Scientist: The target is a LysR-family regulatory helix-turn-helix protein from Sporolactobacillus, or possibly one domain of it: MTIDQLETFLAVVNNKGFRHASRKLFLTQPTVTTRIQMLERELNATLFIRSRRHFSLSNQGAVLLPYAQTILLLYHQAKEELRNA

The binder is a nanobody with this starting sequence: QVQLQESGGGLVQAGGSLRLSCAASGRTFLTVATGWFRQAPGKEREFVAAISFNALIIKYVDSVKGRFTISRDNSKNTVYLEMNSLKPEDTAVYYCGAIQDVYSNGRSPSEYDYWGQGTQVTVSS

Predicted structure:
């Protein structure tokens, strides 16, 4: 599980889709898809529900969300404190 | 979509206290941090305080440390700024903001995706 995978997960949640997340992150859509698939494989979870006209966070994705937010908050806080040391 | 509404501003004597509230509505579960900023006339919006959604990270500008306390009540989707020992230089419009996307440090206005309309705080001598 990597910081990039968690950032990609949050971007997909916040931008309501893989295409919008790829534009926000300046990544290709295949790269976004691969990062999510690798995260899902490691966690043994399905994080999103996709259909022709419906995209949403799964129940397992909803469980992950506050933890992903917390890990990234602490990651960026640590970087800030190192810059000010 | 998150909507923010500040309240609790007003006129107070130097040395007095006020408590500001920032009530959030909408898709609040996407918000990772809430911050307070202030803007005096002719000046840029200045960072005052920030709190993460789980209160693990709390920050203040140095000029308010020991006088202001930021807190949150997630059951009410509300963030508070308790302001004590107020000084005339604290006079400003106070804005709350919310970060939806990536947290960096919480001190820059450019990090904030949503803003309230502001509440006036006036501290007289």

With each chain numbered sequentially, rather than by an antibody scheme, how does it sit?

Colleague: Its loops lie against a mostly helical surface. In CDR1, F29 rests on target L65 and V32 on Q69. In CDR2, F53 covers target P66, Q69 and L73, while K59 reaches Q77 and E80. In CDR3, D101 forms a salt bridge with target K24, and Y103 meets L73. All the structures and binding effects we discuss are computed predictions, not experimental findings.

Scientist: The first round is L30H/V32I/S104L. Binder L30 grazes target V13, N14, L65 and Q69, V32 rests on Q69, and S104 brushes H76 and E80. What happens to predicted affinity?

Colleague: Predicted affinity falls, so the starting design remains our template. The variant has no reliable pose, which leaves the cause open.

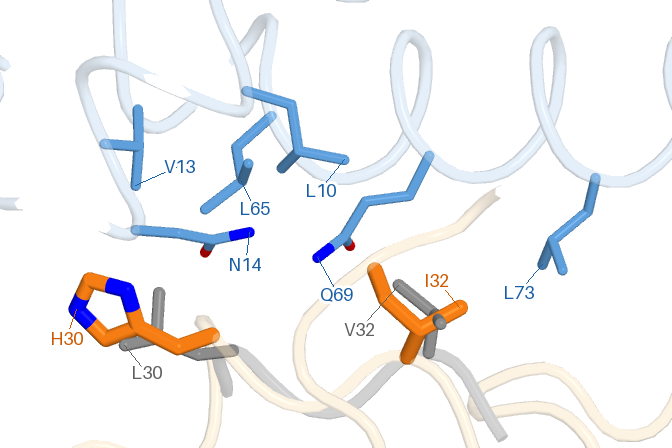
L30H/V32I near target V13, N14, L65 and Q69, with old side chains gray, new ones orange and target residues blue. Throughout, dashed lines are the polar contacts of just the one model drawn; some don't hold up in repeat predictions, and the text doesn't count them.

Scientist: Binder F29 lies against target L65, beside the loosely touching binder L30. Is F29E/L30I expected to engage the target more strongly?

Colleague: Yes, far more strongly in the prediction, and it becomes the template. E29 still lies against target L65, and its backbone hydrogen-bonds to Q69, while I30 skims N14 and Q69. Binder R27 gains a hydrogen bond to the target's V13 backbone, though K59 loses its bond to Q77. The loop may settle better, but neither replacement can take sole credit.

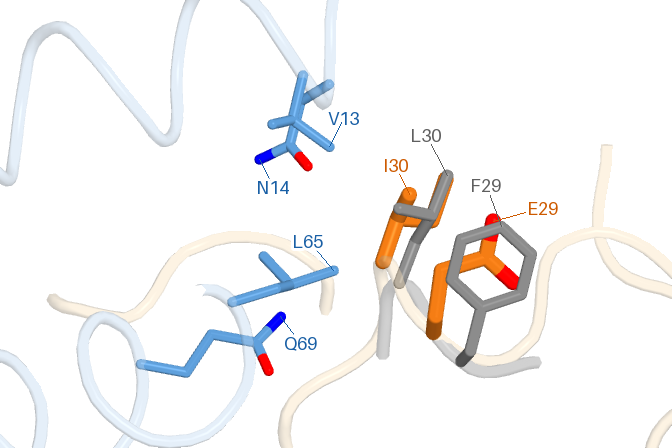
F29E/L30I with target V13, N14, L65 and Q69.

Scientist: Take E29I/F53V/Q100L. Binder E29 meets target L65 and Q69, F53 covers P66, Q69, T70 and L73, and Q100 leans on N14. Is the modelled variant stronger than the template, or weaker?

Colleague: A far weaker binder is predicted, with no dependable placement. Valine may be too small to replace the aromatic ring, but the other replacements could matter too.

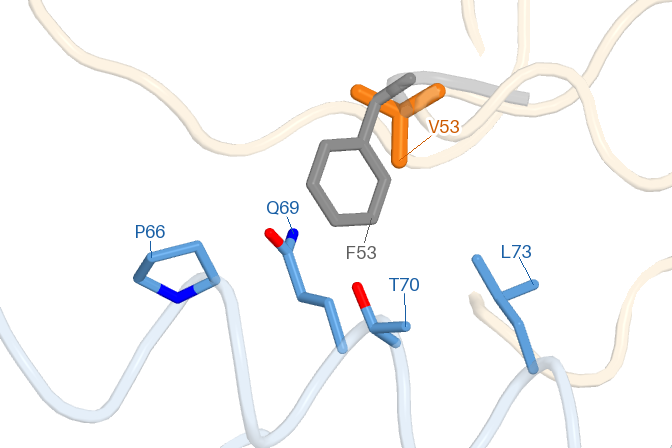
F53V with target P66, Q69, T70 and L73.

Scientist: Binder T31 only brushes target Q69, while F53 spans the patch from P66 to L73. What does T31Y/F53H do to computed affinity?

Colleague: Computed affinity drops. Y31 still only brushes target Q69, and H53 holds no lasting contact, although binder Y103 gains a backbone hydrogen bond to H76. The more polar histidine probably suits the proline and leucine surface poorly, though it isn't tested alone.

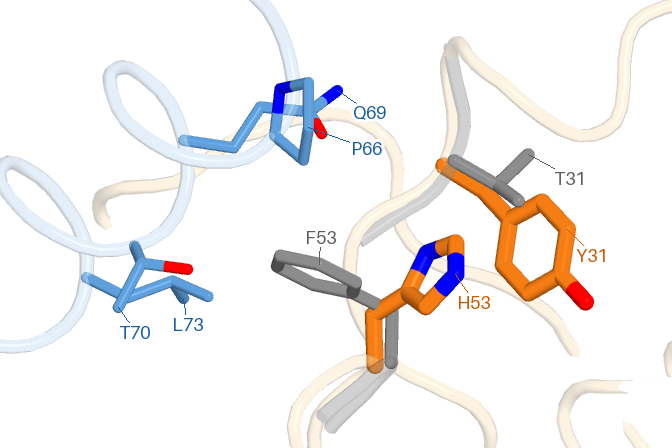
T31Y/F53H beside target P66, Q69, T70 and L73.

Scientist: Binder I30 skims target N14 and Q69, N54 hydrogen-bonds to T70, and Q100 leans on N14. Will I30L/N54D/Q100N strengthen predicted binding?

Colleague: No, it is predicted to be much weaker. D54 loses the bond to target T70, L30 touches only lightly, and N100 bonds to N14 through its backbone. Binder K59 and D101 gain salt bridges, but R27 loses its bond to target V13, and E29 its hold on L65 and Q69. Those losses plausibly outweigh the gains.

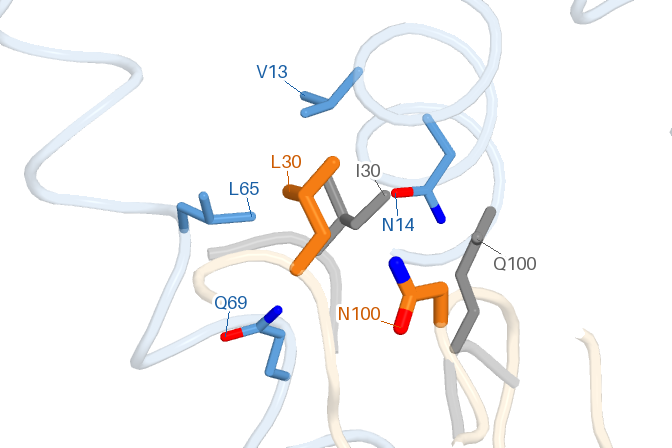
I30L/Q100N with target V13, N14, L65 and Q69.

Scientist: F53T alone replaces the ring lying over target P66, Q69, T70 and L73. Should we expect a stronger binder or a weaker one?

Colleague: A weaker one, by prediction. T53 keeps no stable contact with the target. This isolates the position, and suggests that a short polar side chain cannot cover the patch as phenylalanine does.

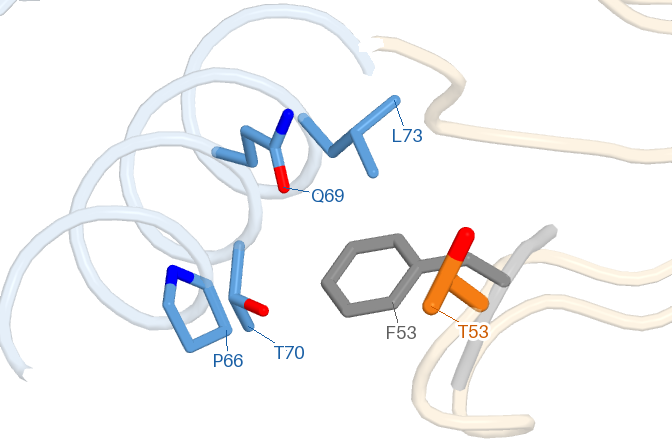
F53T beside target P66, Q69, T70 and L73.

Scientist: Binder G106, in CDR3, has no persistent target contact. How does modelled affinity respond to G106F?

Colleague: Modelled affinity rises, and F106 joins the template. The ring settles on target L73, probably burying more of that hydrophobic side chain. Binder K59 and the Y103 backbone gain hydrogen bonds to target Q77 and H76 respectively, while F53 eases off T70 and Q100 off N14.

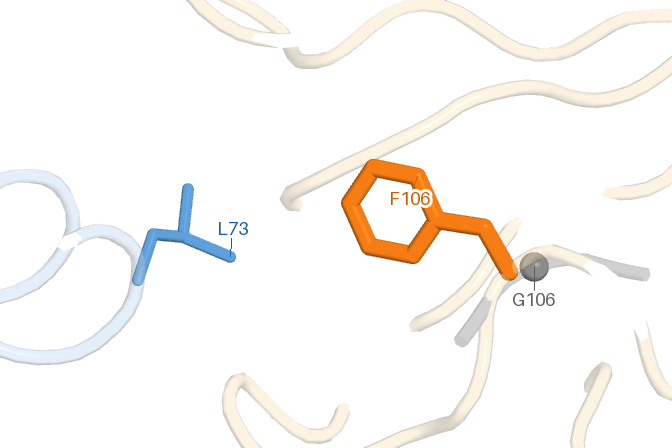
G106F with target L73.

Scientist: Binder I30 and Q100 now both graze target N14, I30 also grazes Q69, and F106 sits on L73. Will I30L/Q100N/F106L give tighter predicted binding?

Colleague: No, the predicted binding is far looser. L30 touches lightly, N100 has no steady partner, and L106 only skims target L73 and Q77. Despite some gains in CDR2, binder R27 loses contacts with target V13 and K16, and E29 with L65. CDR1 also loosens in the earlier round containing I30L/Q100N, so that pair may contribute.

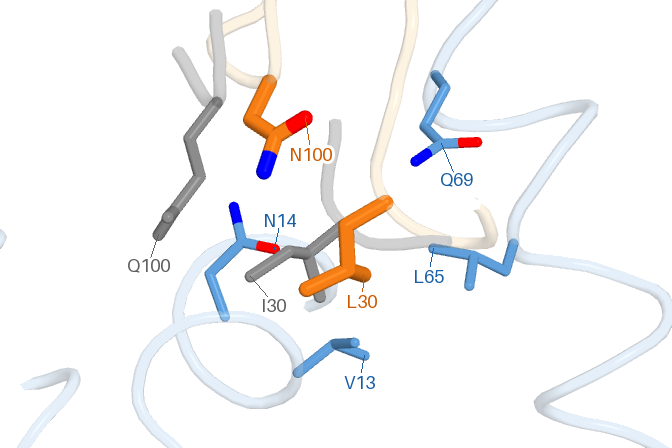
I30L/Q100N near target V13, N14, L65 and Q69.

Scientist: Binder V32 rests on target Q69 and L73, and Q100 grazes N14. Which describes V32L/Q100A in the predictions, stronger or weaker?

Colleague: Much weaker, as computed. L32 keeps only target Q69, and A100 bonds to N14 through its backbone. Binder D101 gains a salt bridge to target K24, but V102 leaves L72 and L73, and Y103 loses a hydrogen bond to E7. These shifts don't show which replacement is responsible.

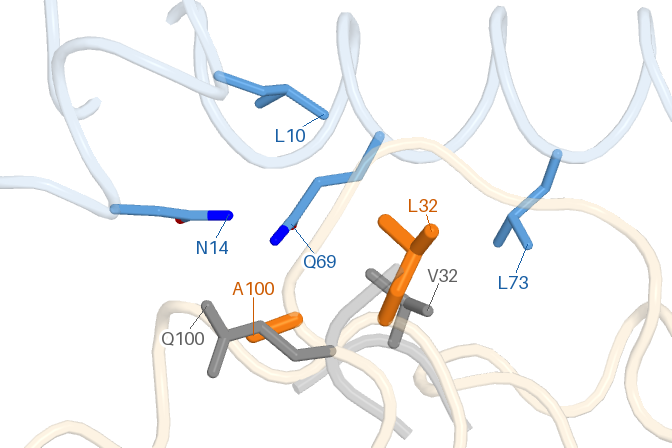
V32L/Q100A with target L10, N14, Q69 and L73.

Scientist: Binder F53 covers target P66, Q69 and L73, and S104 just reaches H76. What happens to predicted affinity when F53N/S104Q is introduced?

Colleague: Predicted affinity falls steeply. No trustworthy pose emerges, so there are no new contacts to read. A small polar asparagine failing on that patch would fit the F53T result, but S104Q may share the blame.

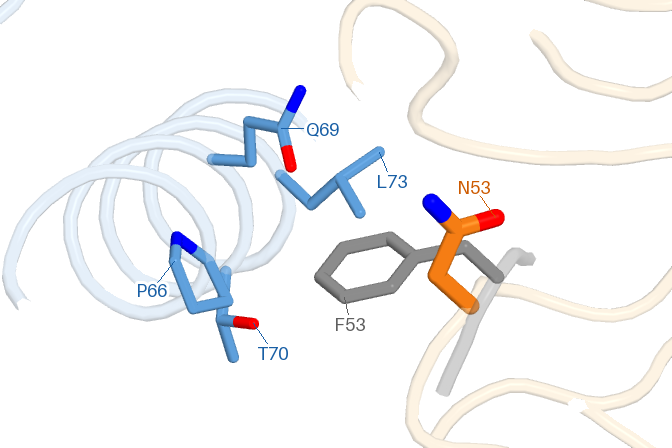
F53N with target P66, Q69, T70 and L73.

Scientist: Binder R27 hydrogen-bonds to the target's V13 backbone and lies against K16, although both side chains are positive. I30 skims target N14 and Q69. Is R27F/I30F expected to bind more strongly?

Colleague: No, it is expected to bind far less strongly. F30 presses against target V13 and L65, but F27 finds no lasting contact, and binder E29 loses its hold on L65 and Q69. Arginine's contacts may be worth more than relief from charge repulsion, or the bulky F30 may displace its neighbor.

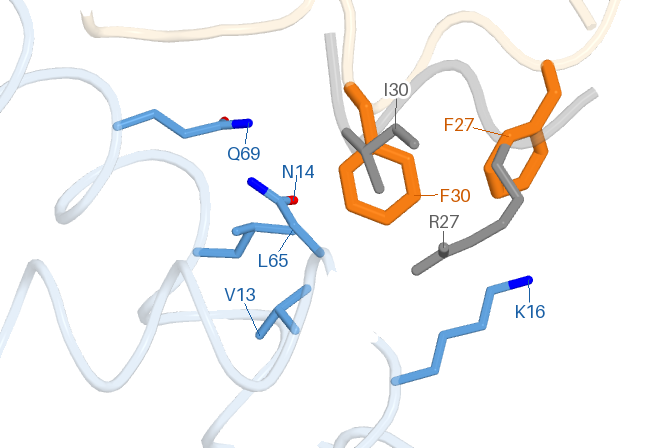
R27F/I30F with target V13, N14, K16, L65 and Q69.

Scientist: Binder V102, in CDR3, nestles against target L10, L72 and L73. Is V102L modelled as stronger than the template, or weaker?

Colleague: It is modelled as far weaker, and cannot be placed reliably. Both side chains are hydrophobic, so shape is the likely problem. Leucine is longer and branches farther from the backbone, and may not fit where valine does.

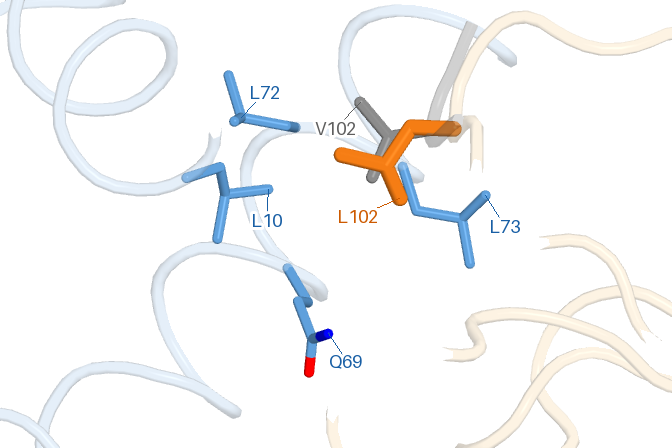
V102L with target L10, Q69, L72 and L73.

Scientist: Binder T31 brushes target Q69, V32 rests on Q69 and L73, and N105 has no lasting partner. What does T31I/V32L/N105P do to computed affinity?

Colleague: Computed affinity rises, and all three replacements enter the template. I31 still brushes target Q69, L32 rests on Q69 alone, and P105 grazes E80. Binder I30 and Q100 settle against target N14, and K59 gains a salt bridge with E80, while V102 lets go of L10, L72 and L73. Proline may stiffen CDR3 in a useful shape, but nothing isolates it. V32L also appears in a much weaker predicted variant, so its own effect is unclear.

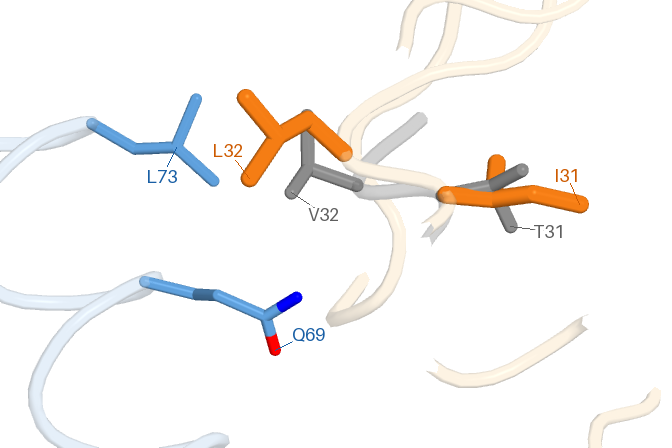
T31I/V32L with target Q69 and L73.

Scientist: Binder F53 still lies over target P66, Q69 and L73. Will F53W let the binder engage more strongly in the model?

Colleague: No, less strongly, by prediction. W53 keeps target P66 and Q69 but no longer covers L73. The larger ring system probably cannot sit the same way, so being aromatic seems not to be enough here.

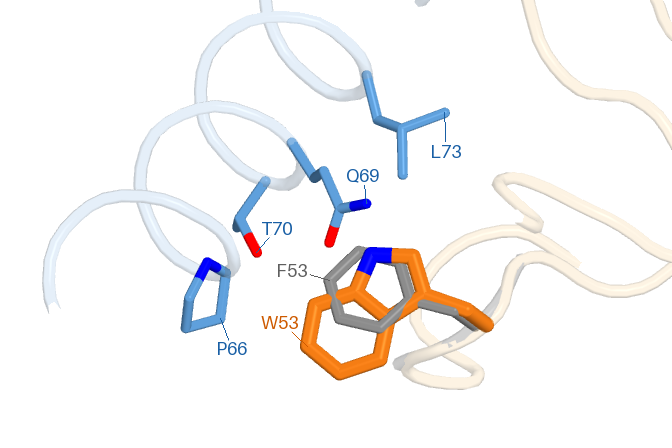
F53W with target P66, Q69, T70 and L73.

Scientist: Binder Y103 lies against target L10, L72, L73 and H76. Is Y103W predicted to be a stronger binder or a weaker one?

Colleague: A weaker one is predicted. W103 meets the same target residues, so the contacts don't explain the drop. Extra bulk or the missing hydroxyl could be responsible.

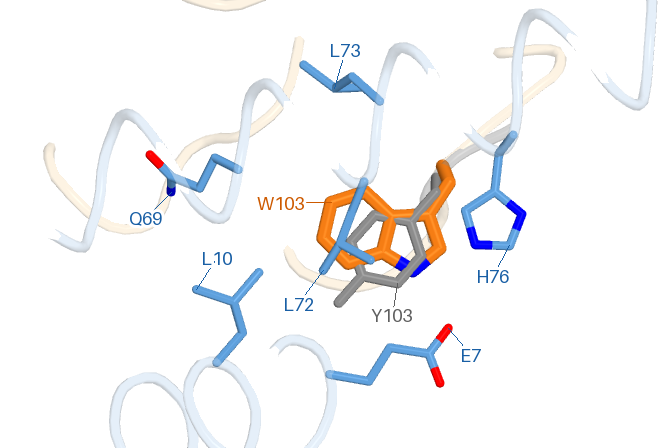
Y103W with target E7, L10, L72, L73 and H76.

Scientist: Consider E29D/L56Y/Y103T. Binder E29 rests on target L65 and bonds to Q69 through its backbone, L56 in CDR2 skims T70 and L74, and Y103 covers L10, L72, L73 and H76. What happens to modelled affinity?

Colleague: Modelled affinity falls sharply. D29 keeps the backbone bond but loses target L65, Y56 settles on T70, and T103 only grazes L73 and H76. Binder V102 picks up target L72 and H76, while D101 stops leaning on K24. The shorter side chains at 29 and 103 probably leave hydrophobic surface uncovered, though their shares can't be separated.

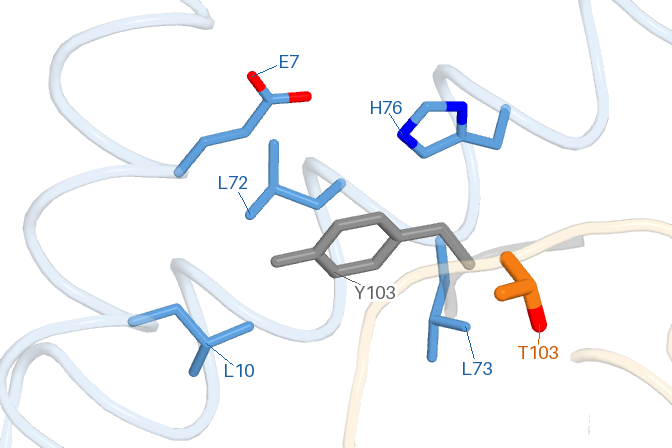
Y103T with target E7, L10, L72, L73 and H76.

Scientist: Which design comes out best overall?

Colleague: The one carrying F29E/L30I/T31I/V32L/N105P/G106F. It has a confidently modelled interface and is predicted to bind far better than the start: QVQLQESGGGLVQAGGSLRLSCAASGRTEIILATGWFRQAPGKEREFVAAISFNALIIKYVDSVKGRFTISRDNSKNTVYLEMNSLKPEDTAVYYCGAIQDVYSPFRSPSEYDYWGQGTQVTVSS

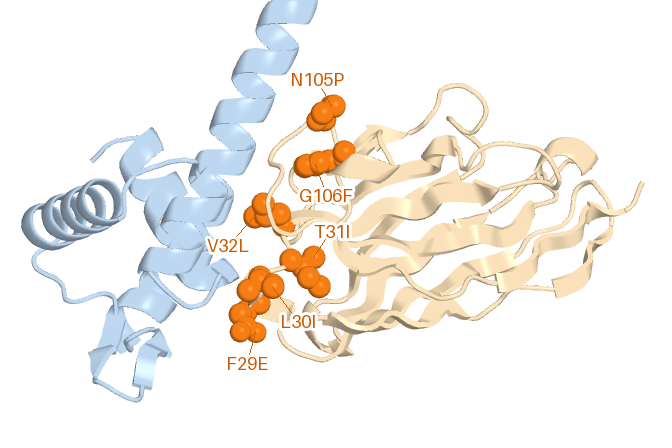
The whole final complex, with the target pale blue, the binder pale orange and the side chains that differ from the start as orange spheres.

Scientist: So what does this target want from a binder?

Colleague: The predictions favor well-fitted hydrophobic cover around target L73, supplied by binder F53, I57, Y103 and F106. Phenylalanine does best among the residues tried at 53, and tyrosine at 103, while a ring at 106 beats glycine.

Around that center, they favor polar contacts. Binder R27 bonds to the backbone of target V13 and N14, Q100 meets N14, and N54 bonds to T70, while binder D101 and K59 form salt bridges with target K24 and E80. In CDR1, E29 and I30 are favored as a pair, with glutamate apparently long enough to reach target L65. Binder I31, L32 and P105 are likewise supported only as a group.

The predictions argue against small or polar side chains at binder position 53, tryptophan at 53 or 103, and leucine at 102. Every variant replacing R27 or Q100 also fares much worse, though always alongside other replacements.